Client: The target is a putative pterin-4-alpha-carbinolamine dehydratase: MENDRVLLGFGEIDAQIADTAFRRDGSRLVAEYETGDFSGAVRLLDRVAEAAEEFNHHPDVRLAWGRIVFELRSHDVGGVTARDIRLAHRIERLAAG

The starting nanobody is: QVQLVESGGGLVQPGGSLRLSCAASGFTLSSYAMIWVRQAPGKGPEWIAYIYRSGTIFRDDSTKGRFTISRDNAKNTLYLQMTSLKPEDTALYYCARRDVKSARNDYRGPGTQVTVSS

Consultant: All structures and outcomes here are computed predictions, not experimental measurements.

Client: Numbering each chain sequentially, the first round changes binder Tyr52 to Phe in CDR2 and Asn105 to Asp in CDR3. Tyr52 rests against target Asp19 and His89, hydrogen-bonding to the latter; Asn105 hydrogen-bonds to the target's Ala96 backbone. What does this do to binding?

Consultant: It greatly weakens predicted binding, leaving no reliable placement on the target. Both mutations remove hydrogen-bond donors, which may explain it, but their effects can't be separated.

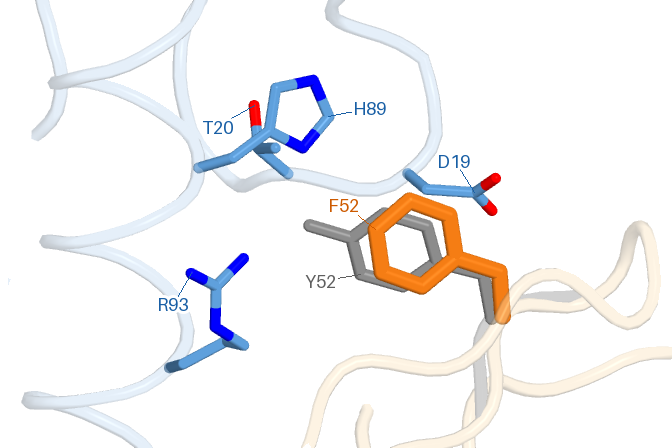
Tyr52 to Phe overlaid on the earlier pose near target Asp19 and His89, with the old side chain gray, the new orange and target residues blue. Throughout, dashed lines are the polar contacts of just the one model drawn; the description keeps to bonds found in a majority of the models.

Client: Binder Ala103, in CDR3, lies against Tyr33 on a target strand. With Ala103 to Gly, would the complex be more or less stable?

Consultant: About equally stable in the model, so the starting design stays. Glycine only grazes target Ala21 and Tyr33. Binder Val100 loses target Thr20 while binder Arg104 settles against target Glu34, perhaps an even trade.

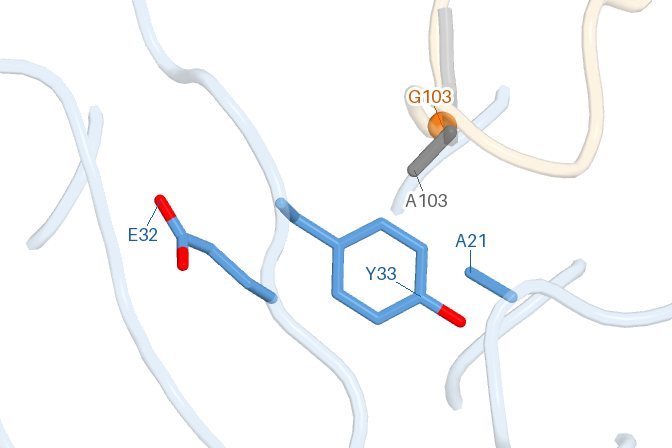
Ala103 to Gly near target Ala21 and Tyr33.

Client: Binder Arg53, in CDR2, forms a salt bridge with target Asp19, plus hydrogen bonds to it and the Ala18 backbone. Is it true that Arg53 to Ala would impair recognition?

Consultant: True, predicted recognition suffers badly, with no credible complex. Alanine can't pair with the acidic side chain, which probably matters in this design.

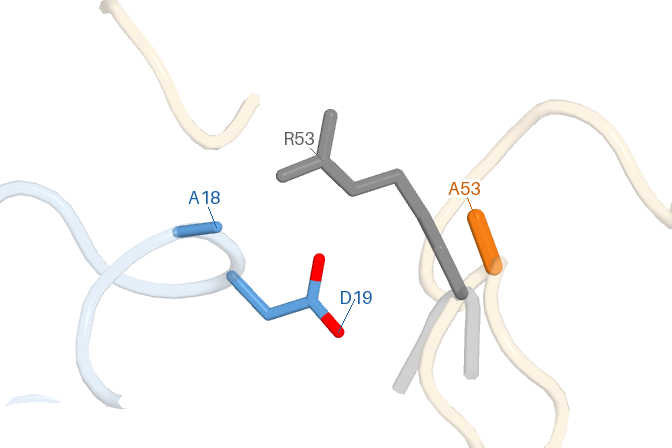
Arg53 to Ala beside target Ala18 and Asp19.

Client: Binder Phe58, also in CDR2, leans on Arg93 in a target helix. Would Phe58 to Ile bind less well than the running best?

Consultant: Yes, far less well by prediction, and its position becomes uncertain. A flat ring likely supports arginine in a way a branched side chain cannot.

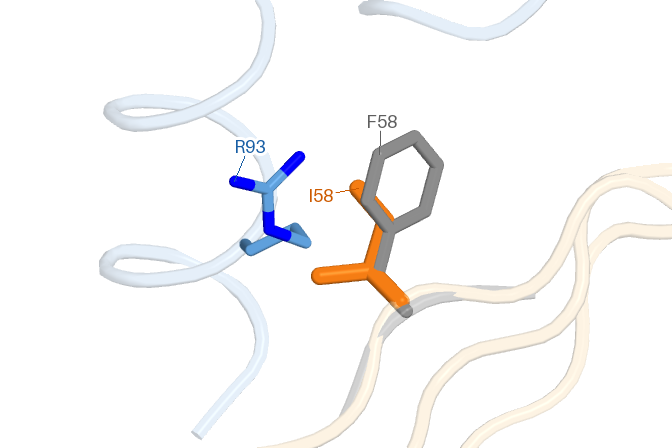
Phe58 to Ile overlaid on the earlier pose beside target Arg93.

Client: In CDR3, Lys101 just brushes target Arg23, and Asn105 bonds to the target's Ala96 backbone. Is Lys101 to Glu with Asn105 to Trp affinity-enhancing, affinity-reducing or neutral?

Consultant: Strongly affinity-reducing, as modelled, with no dependable docking. Tryptophan may be too bulky there, though the charge reversal could also contribute.

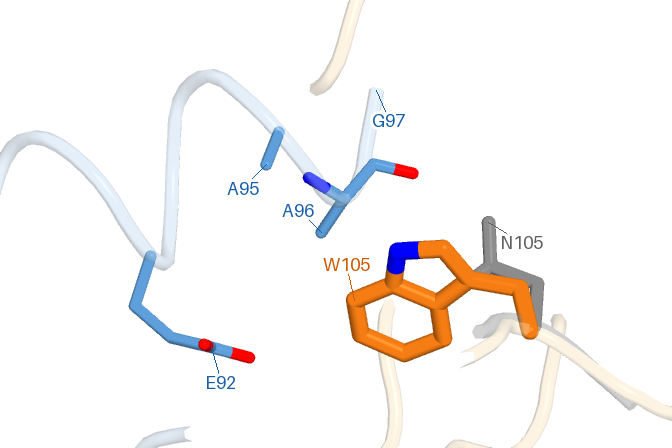
Asn105 to Trp overlaid on the earlier pose near target Ala95, Ala96 and Gly97.

Client: Next come Tyr52 to Arg and, in CDR3, Arg98 to Met. Tyr52 meets target Asp19 and His89; Arg98 salt-bridges target Glu92 and touches Ala96. True or false: this would outperform the running best.

Consultant: False, it is predicted to fall far short, without a settled binding mode. Losing the ring, the salt bridge or both could be responsible.

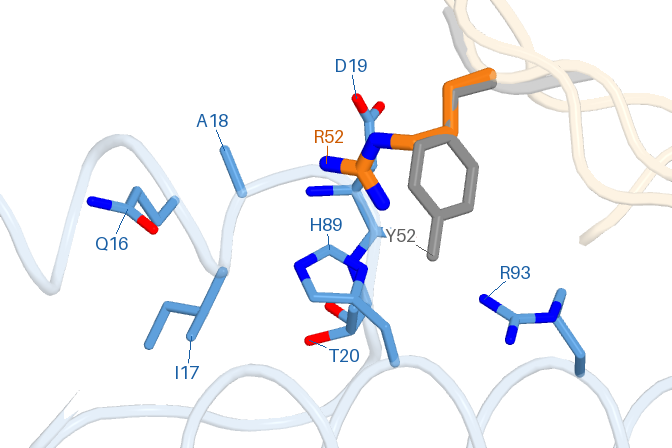
Tyr52 to Arg overlaid on the earlier pose near target Asp19, His89 and Arg93.

Client: Binder Tyr50, in CDR2, lies across target Glu92, Arg93 and Ala96, hydrogen-bonding to Glu92. CDR3's Val100 touches target Asp19 and Thr20. What do Tyr50 to Arg and Val100 to Tyr do to binding?

Consultant: They sharply weaken computed binding, and no trustworthy complex emerges. Arginine might repel target Arg93, or tyrosine might crowd the target's loop.

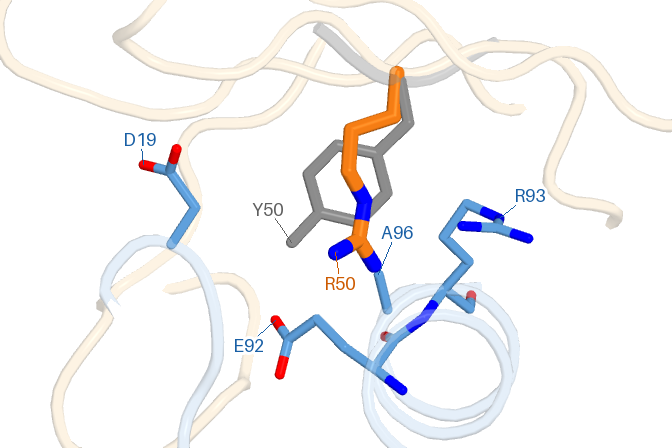
Tyr50 to Arg overlaid on the earlier pose near target Glu92, Arg93 and Ala96.

Client: In CDR3, Ser102 has no lasting target contact, and Ala103 touches target Tyr33. With Ser102 to Arg and Ala103 to Gly, would the complex be more or less stable?

Consultant: More stable by prediction, so this becomes the running best. Gly103 makes a backbone-to-backbone hydrogen bond with target Glu34, and binder Arg104 packs against that glutamate, although binder Arg53 loses its bonds to target Ala18 and Asp19. Arg102 only skims target Glu32, Tyr33 and Glu34. Since glycine alone ties, arginine seems to contribute, perhaps by drawing a more flexible loop toward this acidic strand.

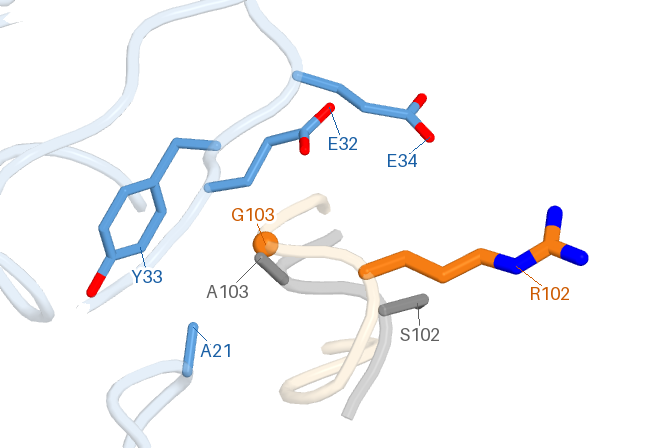
Ser102 to Arg and Ala103 to Gly beside target Glu32, Tyr33 and Glu34.

Client: On that design, take Tyr52 to Lys and Ser54 to Glu in CDR2. Tyr52 contacts target Asp19 and His89, and Ser54 hydrogen-bonds to that aspartate. These would impair recognition: true?

Consultant: True, modelled recognition declines. Lys52 still bonds to target His89, but Glu54 finds no steady partner, possibly repelled by target Asp19. Binder Gly103 loses its bond to target Glu34. Gains by binder Arg53, Val100 and Lys101 apparently don't compensate.

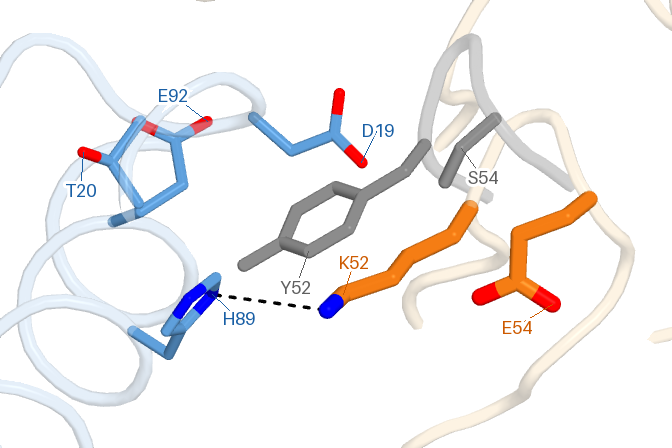
Tyr52 to Lys and Ser54 to Glu near target Asp19 and His89.

Client: Binder Tyr50 spans target Glu92, Arg93 and Ala96, while binder Arg102 skims the acidic strand. Would Tyr50 to Lys with Arg102 to Asn bind less well than the running best?

Consultant: Yes, much less well in the prediction, which can't place it reliably. Losing tyrosine's fit against the helix is a plausible cause, but neither mutation is isolated.

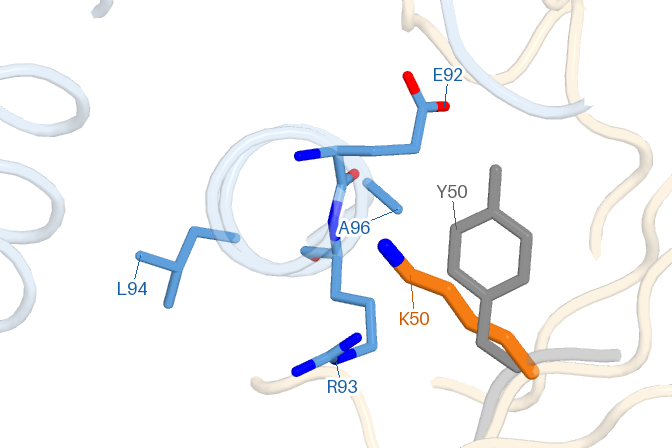
Tyr50 to Lys overlaid on the earlier pose near target Glu92, Arg93 and Ala96.

Client: Binder Phe58 still rests on target Arg93. How would you classify Phe58 to Ile in the current running best?

Consultant: As strongly reducing predicted affinity, again without a convincing complex. The altered CDR3 apparently doesn't make this ring dispensable.

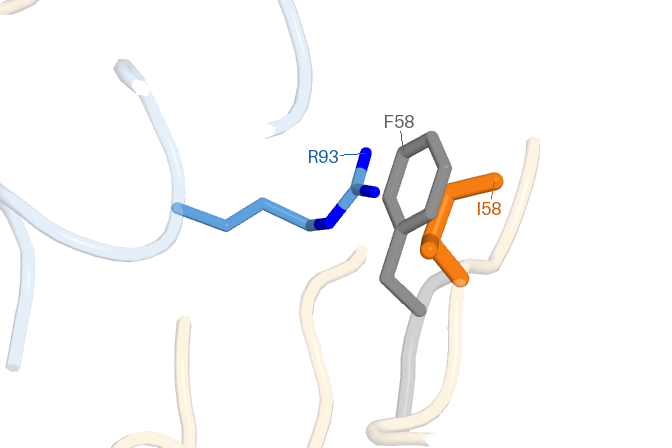
Phe58 to Ile beside target Arg93.

Client: This round pairs Phe58 to Asp with Arg104 to His. Phe58 touches target Arg93; Arg104, in CDR3, packs and salt-bridges with target Glu34. True or false: it would outperform the running best.

Consultant: False, it is expected to bind far worse, and no clear arrangement emerges. Aspartate could in principle pair with arginine, but that seemingly can't offset losing the ring and binder Arg104 together.

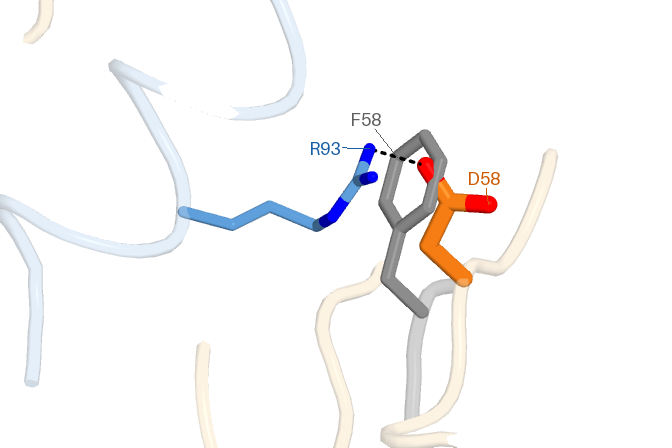
Phe58 to Asp beside target Arg93.

Client: What does Tyr52 to Asn alone do to binding, given tyrosine's contacts with target Asp19 and His89?

Consultant: It weakens predicted binding. Asn52 hardly reaches target Asp19 and loses His89, and binder Ser54 gives up its bond to that aspartate. Binder Val100 and Lys101 gain contacts, but asparagine is probably too short to replace the ring.

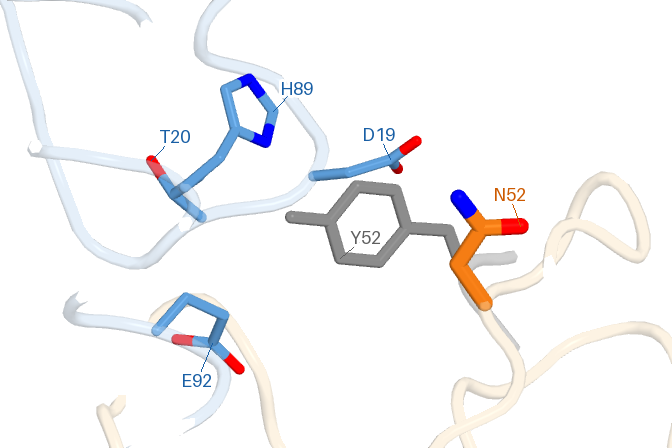
Tyr52 to Asn near target Asp19 and His89.

Client: Binder Arg104 pairs with target Glu34. Would Arg104 to Ser make the complex more or less stable?

Consultant: Less stable, as computed. Serine touches target Glu34 without the charge pairing. Binder Arg102 takes over that salt bridge and binder Arg53 regains bonds to target Ala18 and Asp19, so the decline suggests position 104 places the charge better.

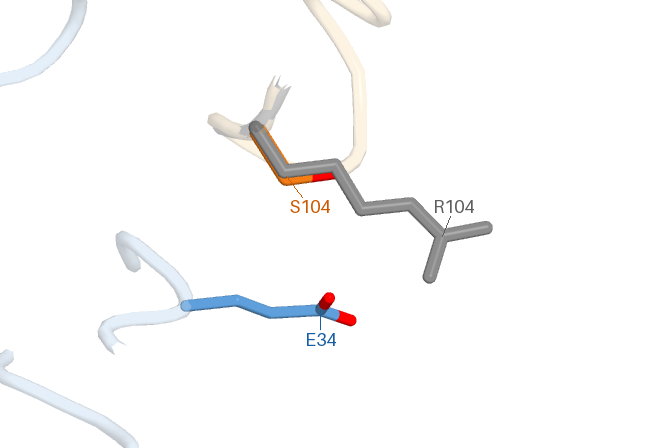
Arg104 to Ser beside target Glu34.

Client: Binder Tyr50 lies on the helix, bonding to target Glu92, and binder Lys101 brushes target Arg23. Is it true that Tyr50 to Phe with Lys101 to Arg would impair recognition?

Consultant: True, and severely in the model, which finds no secure fit. Both mutations are conservative, but phenylalanine lacks the hydroxyl for that bond. That is the likelier cause, though Arg101 can't be excluded.

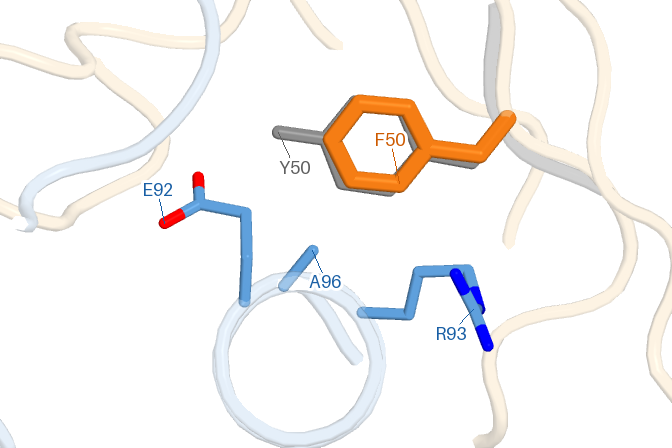
Tyr50 to Phe near target Glu92, Arg93 and Ala96.

Client: Binder Ile35, in CDR1, sits against target Ala96. Would Ile35 to Thr bind less well than the running best?

Consultant: No, it is predicted to bind far better and becomes the running best. Thr35 keeps that contact. In the binder's framework, Val37 and Pro45 now meet target Gly97, and Trp47 reaches target Leu94, although binder Ser54 loses its bond to target Asp19. The smaller side chain may let the helix end settle closer.

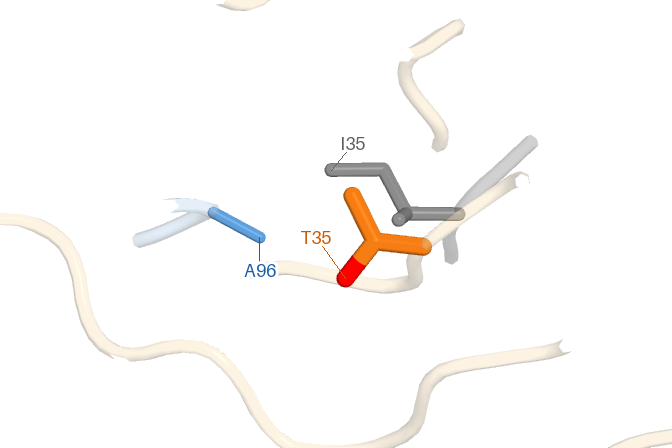
Ile35 to Thr beside target Ala96.

Client: With Thr35 in place, binder Arg104 still salt-bridges target Glu34. Is Arg104 to Asn affinity-enhancing, affinity-reducing or neutral?

Consultant: Strongly affinity-reducing by prediction. Asn104 touches and hydrogen-bonds to target Glu34, and binder Arg102 picks up the salt bridge. However, binder Tyr52 loses its packing with target Arg93, and binder Val100 its backbone bond with target Ala21. A neutral replacement again seems inadequate and may shift the wider interface.

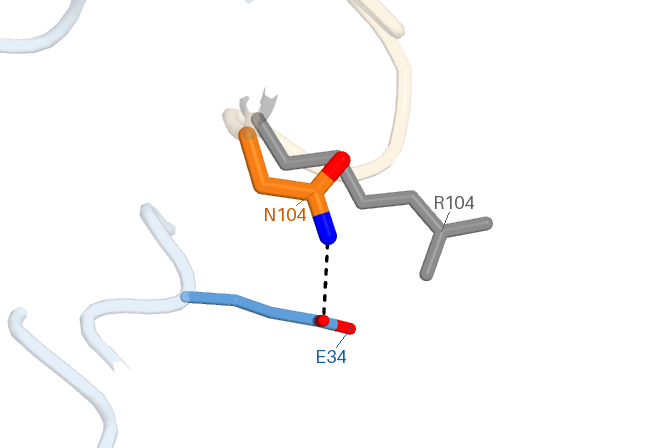
Arg104 to Asn beside target Glu34.

Client: Which design is best overall?

Consultant: The one carrying Ile35 to Thr, Ser102 to Arg and Ala103 to Gly, with a confidently modelled interface and far better predicted binding than the start: QVQLVESGGGLVQPGGSLRLSCAASGFTLSSYAMTWVRQAPGKGPEWIAYIYRSGTIFRDDSTKGRFTISRDNAKNTLYLQMTSLKPEDTALYYCARRDVKRGRNDYRGPGTQVTVSS

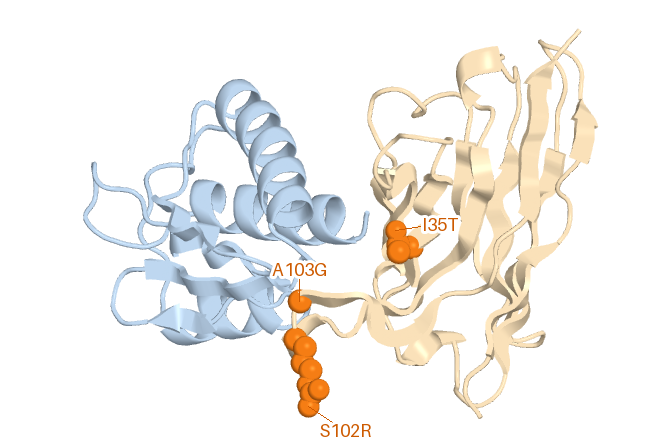
The final complex, with the target pale blue, the binder pale orange and side chains that differ from the start as orange spheres.

Client: What does this target want from a binder?

Consultant: The predictions favor aromatic side chains against the target helix from His89 to Ala96: binder Tyr50, Tyr52 and Phe58, supported by Trp47. Single mutations back this at positions 52 and 58. Binder Arg98 pairs with target Glu92 and binder Asn105 bonds to the target's Ala96 backbone, but like Tyr50, they change only in pairs, so their individual worth is less certain. Threonine is favored over isoleucine at binder position 35, apparently letting the framework join in.

At the target's acidic strand, the predictions favor binder Arg104 facing target Glu34, with Arg102 and Gly103 together beside it. They also favor keeping binder Arg53 near target Asp19. They argue against replacing the rings with aliphatic, short polar or charged side chains, and against removing the positive charge at binder position 53 or 104.